# Mutations in a minibinder against a cubilin CUB domain

The target was a CUB domain of human cubilin.

Target sequence: CGGTLYGDRGSFTSPGYPGTYPNNTYCEWVLVAPAGRLVTINFYFISIDDPGDCVQNYLTLYDGPNASSPSSGPYCGGDTSIAPFVASSNQVFIKFHADYARRPSAFRLTWDS

Starting binder sequence: SNYYEYFAFRARSRDDGRSSTYLLAFNLDDSGADEDDVREEARRVFRAWFEDDDAEAEAIVSQ

All structures and outcomes described here were predicted by a model, not measured, and real binding may differ.

## 1. N27V

Binder Asn27, in the second strand, lay against target Tyr44 and shared a backbone hydrogen bond with it. With valine there, the design ranked lower than the starting sequence, which remained the template (the best design so far).

Val27 kept both interactions, so its own contacts did not explain the decline. Elsewhere, binder Tyr4 shifted from target Thr80 to Ser81 and Ile82.

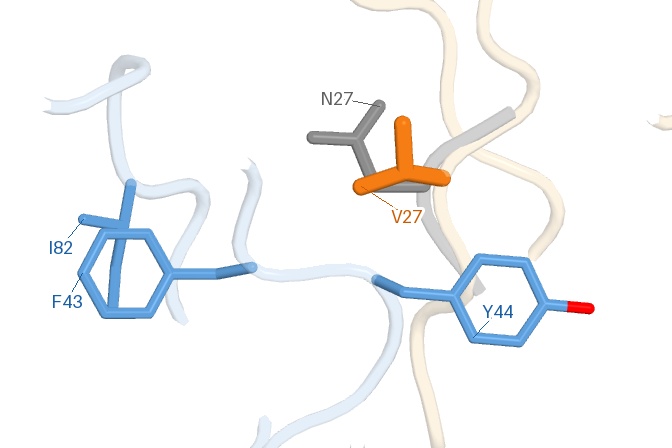
N27V is shown with the old side chain in gray, the new one in orange, and target Phe43, Tyr44 and Ile82 in blue. Dashes in these pictures mark polar contacts in a single prediction; a bond that most other predictions lack is treated as absent in the text.

## 2. A25Q+W49S

Binder Ala25, in the second strand, only grazed target Tyr44, Phe45 and Thr80. Trp49, in the binder's helix, hydrogen-bonded to the backbone of target Pro18 and rested against Gly19, Phe45, Pro104 and Ser105. Predicted affinity was far lower for the double mutant, and it was discarded.

The model could not place this binder reliably. Serine probably left the tryptophan's broad patch uncovered, although glutamine may also have crowded the interface.

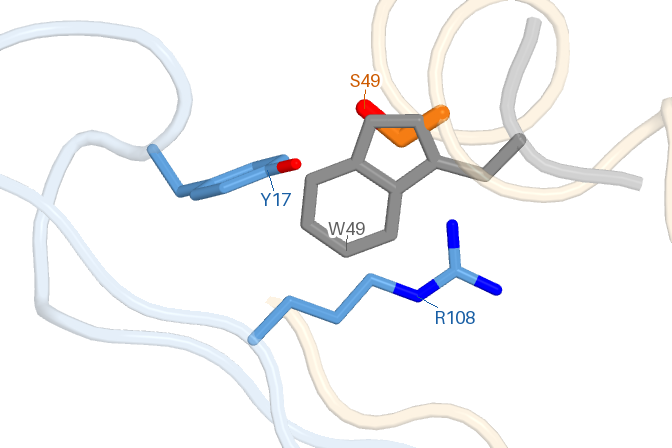
W49S is shown with target Tyr17 and Arg108, the old binder superimposed on the new pose.

## 3. Y4T+L24F+N27Y

In the binder's strands, Tyr4 touched target Thr80 and hydrogen-bonded to its backbone, Leu24 met target Phe45, and Asn27 paired with target Tyr44. The design ranked about level with the template and was not adopted.

Binder Thr4 hydrogen-bonded to target Ser81, and Phe24 stayed on target Phe45. Binder Tyr27 kept the backbone pairing while reaching target Asn42 and Pro84. The mutations may have been individually neutral or may have offset one another.

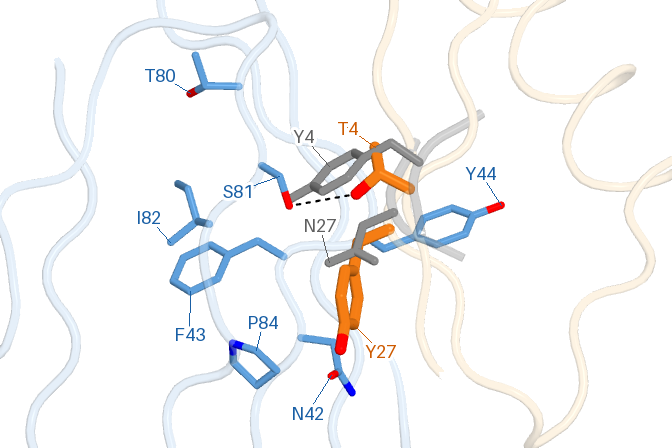
N27Y and Y4T appear with target Asn42, Tyr44, Thr80, Ser81 and Pro84.

## 4. Y6R

Binder Tyr6, in the first strand, leaned on target Thr80. Arginine left predicted affinity essentially unchanged, so the template stood.

Binder Arg6 hydrogen-bonded to the same threonine, and binder Tyr4 gained contact with target Ser81. Threonine offers both a methyl and a hydroxyl group, which may make packing and hydrogen bonding comparably useful here.

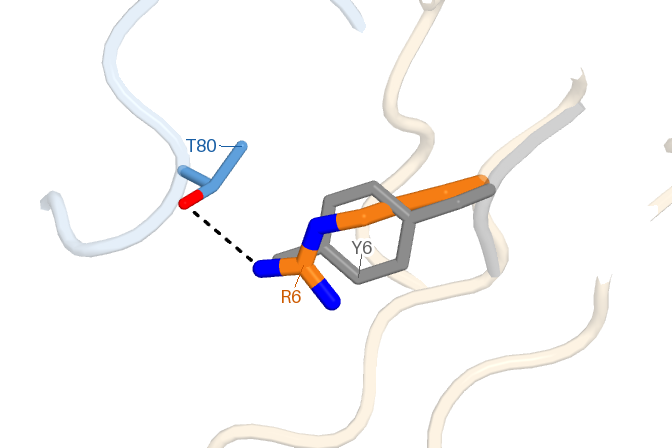
Y6R is drawn beside target Thr80.

## 5. V45I

Val45, in the binder's helix, sat against target Tyr17, Pro18 and Phe45. The isoleucine design ranked slightly higher and became the template.

Ile45 touched the same residues, and binder Leu28 gained contact with target Tyr44. Isoleucine keeps valine's branching and adds one carbon, which probably filled the space between these target rings a little better.

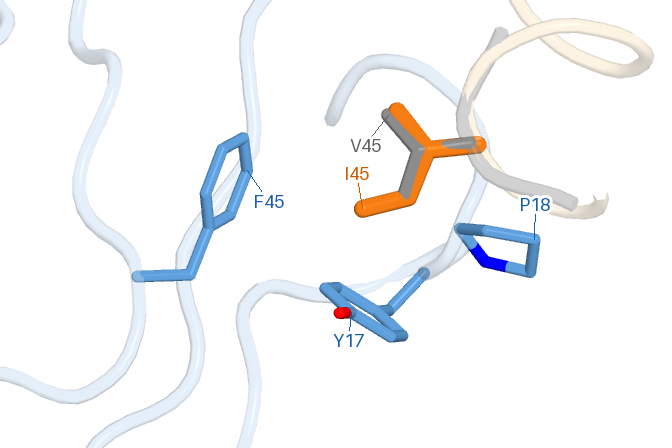
V45I is shown with target Tyr17, Pro18 and Phe45.

## 6. W49F

Binder Trp49 bridged target Gly19, Phe45, Pro104 and Ser105 and hydrogen-bonded to the Pro18 backbone. By the score, phenylalanine was about equivalent, and the template kept tryptophan.

Phe49 lost the hydrogen bond and the contact with target Phe45, but held the others and added target Ala106. A smaller aromatic ring thus appeared sufficient, and the hydrogen bond dispensable.

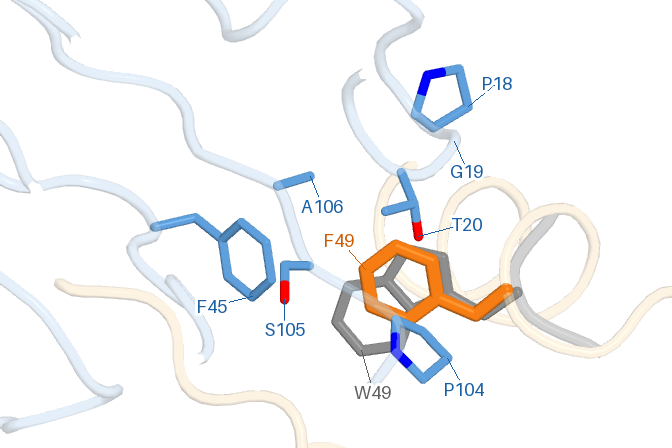
W49F appears among target Pro18, Gly19, Phe45, Pro104, Ser105 and Ala106.

## 7. D29N

Asp29, in a binder loop, made only marginal contact with target Asn42. Its replacement by asparagine had no appreciable effect on rank and was not carried forward.

Binder Asn29 formed a hydrogen bond to target Asn42, while binder Trp49 lost contact with target Gly19. The new bond may have been worth little more than the bonds to water it replaced.

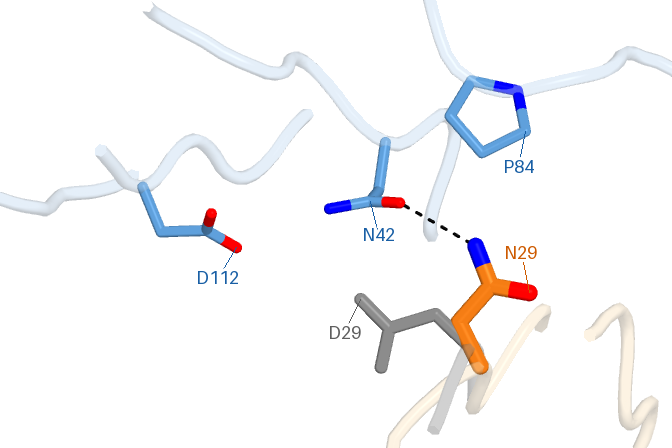
D29N is drawn with target Asn42, Pro84 and Asp112.

## 8. I45M

Binder Ile45 occupied the patch formed by target Tyr17, Pro18 and Phe45. Methionine was inferior by the score, so isoleucine stayed.

Met45 reached the same residues, but binder Leu28 parted from target Tyr44, and binder Tyr4 moved from target Thr80 to Ser81. A flexible, unbranched chain may seat the helix less firmly than compact valine or isoleucine.

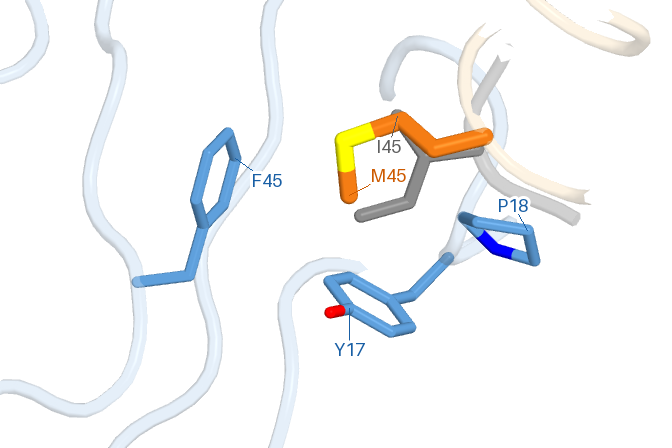
I45M is shown beside target Tyr17, Pro18 and Phe45.

## 9. N2M+L24F+D29T

Binder loop residues Asn2 and Asp29 only brushed the target, the former at Ile82 and Pro84 and the latter at Asn42. Binder Leu24 lay on target Phe45. Predicted affinity was higher with the three mutations, and all entered the template.

Binder Met2 settled along target Ser81, Ile82 and Ala83, whereas Phe24 and Thr29 kept their predecessors' partners. Binder Trp49 also gained target Ala106. Added nonpolar packing by methionine was a plausible cause, but none of these mutations was tested alone.

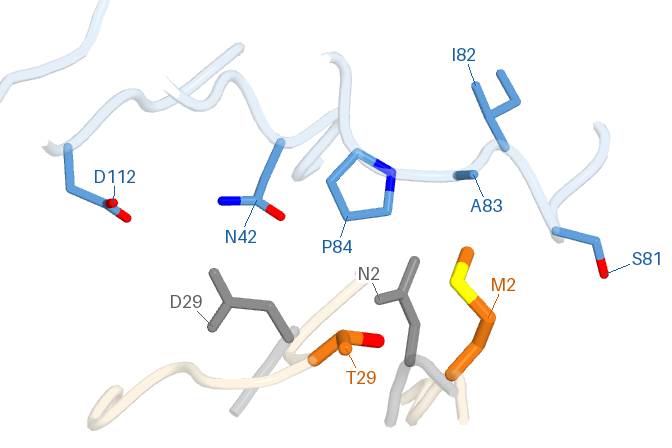
N2M and D29T appear with target Asn42, Ser81, Ile82, Ala83 and Pro84.

## 10. W49M

Binder Trp49 now covered target Gly19, Phe45 and Pro104 through Ala106, still bonded to the Pro18 backbone. The methionine design ranked lower and was set aside.

Met49 retained only target Pro104, Ser105 and Ala106. Since phenylalanine had been tolerated without the hydrogen bond, the loss of a flat aromatic surface was the likelier reason.

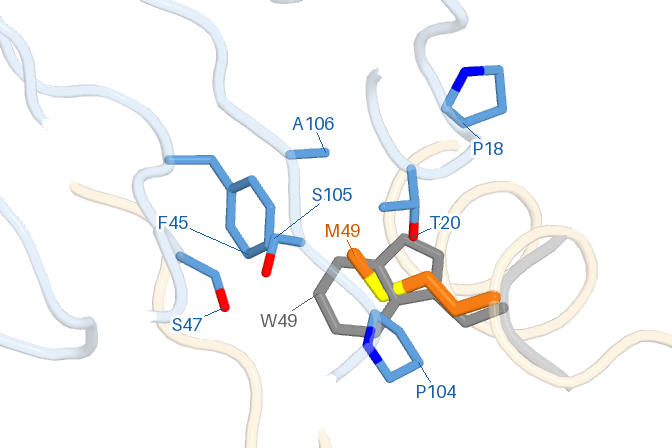
W49M is drawn with target Pro18, Phe45, Pro104, Ser105 and Ala106.

## 11. M2N+Y6R+I45V

Binder Met2 lay along target Ser81 through Ala83, Tyr6 skimmed target Thr80, and Ile45 met target Tyr17, Pro18 and Phe45. Together the mutations were expected to reduce affinity, and the template was retained.

Binder Asn2 touched target Pro84 instead, Arg6 found no stable partner, and Val45 kept the same neighbors. Binder Asn27 and Leu28 both lost packing against target Tyr44. Reverting positions 2 and 45 may have undone earlier gains, although the individual effects were not separated.

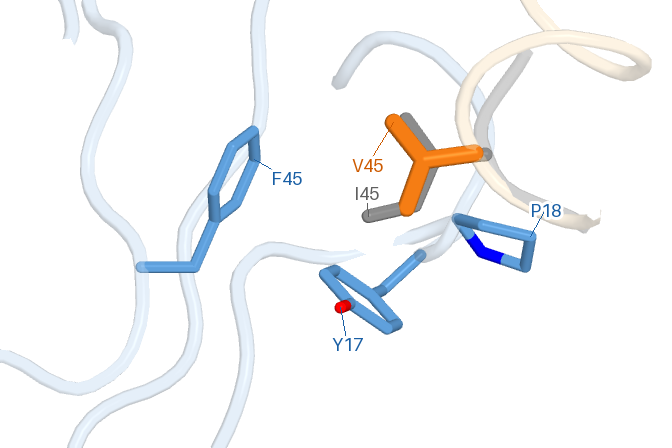
I45V is shown with target Tyr17, Pro18 and Phe45.

## 12. Y3R+W49F

Binder Tyr3, in a loop, had no persistent target contact, while Trp49 spanned target Pro18, Gly19, Phase45-adjacent surface and Pro104 through Ala106. Predicted affinity was about the same, and neither mutation was kept.

Binder Arg3 likewise found no lasting partner, and Phe49 rested on target Pro104, Ser105 and Ala106. This agreed with design 6 in suggesting that either aromatic residue served at position 49.

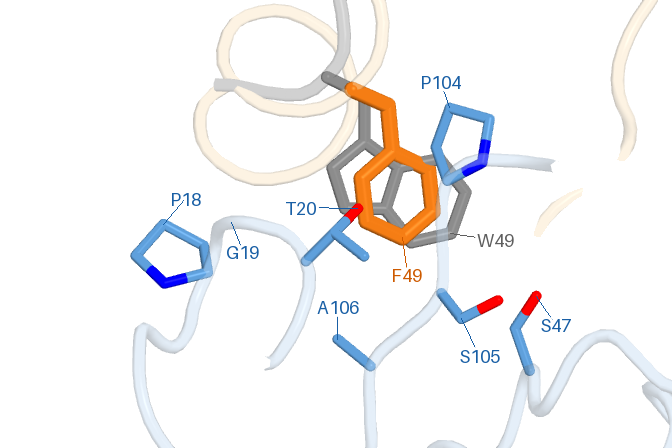
W49F appears beside target Pro18, Gly19, Pro104, Ser105 and Ala106.

## 13. R44A+I45V+W49M

In the binder's helix, Arg44 lay near the similarly charged target Arg108, and Ile45 touched target Tyr17, Pro18 and Phe45. Binder Trp49 reached from target Pro18 to the Pro104 loop. The triple mutant was inferior by the score and was dropped.

Binder Ala44 scarcely reached target Pro18, Val45 kept its patch, and Met49 contacted target Phe45 and Pro104 through Ala106. Any relief of charge repulsion was probably outweighed by valine and methionine, each of which had been less favorable in a single-mutation comparison.

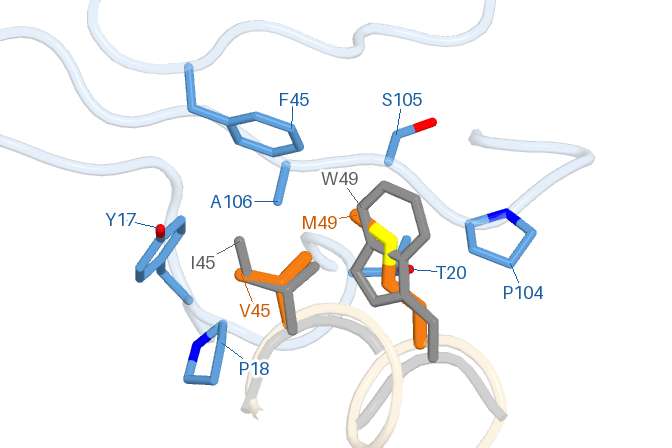
W49M and I45V are drawn with target Tyr17, Pro18, Phe45 and Pro104 through Ala106.

## 14. W49F+F50Y

Binder Trp49 contacted target Pro18, Gly19, Phe45 and Pro104 through Ala106. Phe50, in the following binder loop, also lay against target Pro104. This design ranked higher and replaced the template.

Binder Phe49 covered target Pro104, Ser105 and Ala106, and Tyr50 stayed on target Pro104, so no new contact explained the gain. Aromatic rings generally stack well on proline. The earlier neutrality of W49F hinted at a role for tyrosine, but F50Y was never tested alone and the benefit may require both mutations.

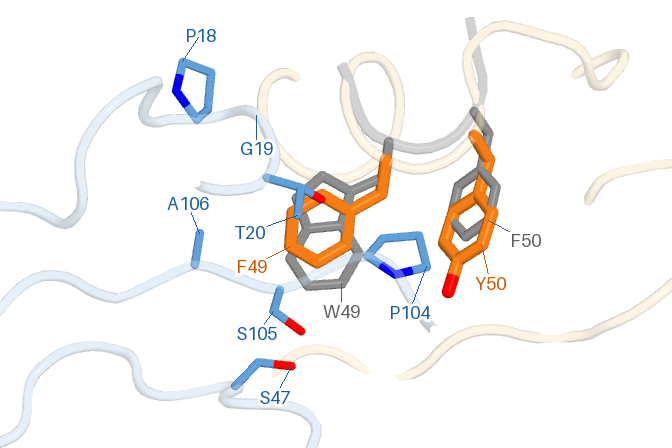
W49F and F50Y are shown with target Pro18, Gly19, Pro104, Ser105 and Ala106.

## 15. Y6T+N27M+I45Y

Binder Tyr6 lightly touched target Thr80, Asn27 paired with target Tyr44, and Ile45 sat against target Tyr17, Pro18 and Phe45. The combination was expected to reduce affinity sharply, leaving the template unchanged.

No dependable binding arrangement emerged. Tyrosine may have been too bulky for a site that preferred isoleucine to methionine, although the two strand mutations could also have contributed.

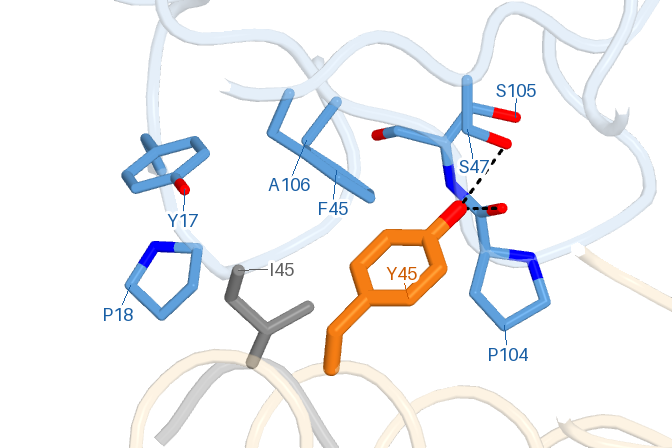
I45Y appears with target Tyr17, Pro18, Phe45 and Pro104.

## The best design and what the predictions favor

Design 14 was the best overall, carrying N2M+L24F+D29T+V45I+W49F+F50Y. It ranked far higher than the starting binder, and its interface was predicted with moderate confidence.

Final binder sequence: SMYYEYFAFRARSRDDGRSSTYLFAFNLTDSGADEDDVREEARRIFRAFYEDDDAEAEAIVSQ

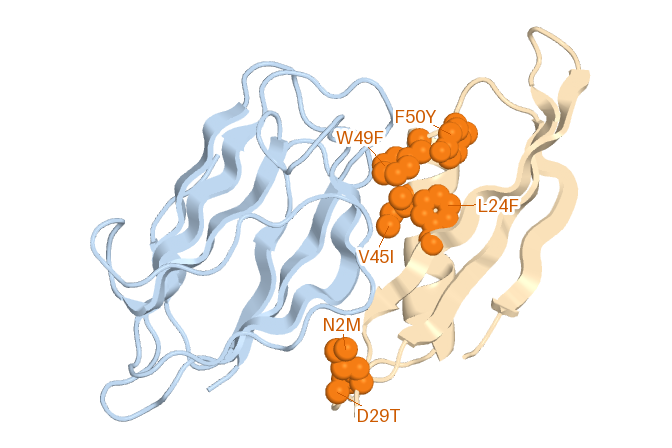
The whole final complex is shown with the target in pale blue, the binder in pale orange, and side chains that differ from the start as orange spheres.

The predictions favor a binder that covers target Tyr17, Pro18, Tyr44, Phe45 and Pro104 with largely nonpolar side chains. Binder position 45 suits a compact, branched residue, with isoleucine slightly ahead of valine. Position 49 suits an aromatic ring, and phenylalanine ranked best when paired with Tyr50. Met2, along target Ser81 through Ala83, was favored in combination with Phe24 and Thr29.

In the binder's second strand, Phe24 and Phe26 cover target Phe45, while Asn27 pairs with the backbone of target Tyr44. Binder Glu41 hydrogen-bonds to target Tyr17 and Tyr44 and forms a salt bridge with Arg108. Binder Phe26 and Glu41 were never mutated, so their importance is inferred from contacts alone.

The predictions disfavor valine at binder position 27 and methionine at 45 or 49. Serine at 49 and tyrosine at 45 also warrant caution, although their large losses came alongside other mutations. New hydrogen bonds from binder positions 6 and 29 brought no predicted advantage.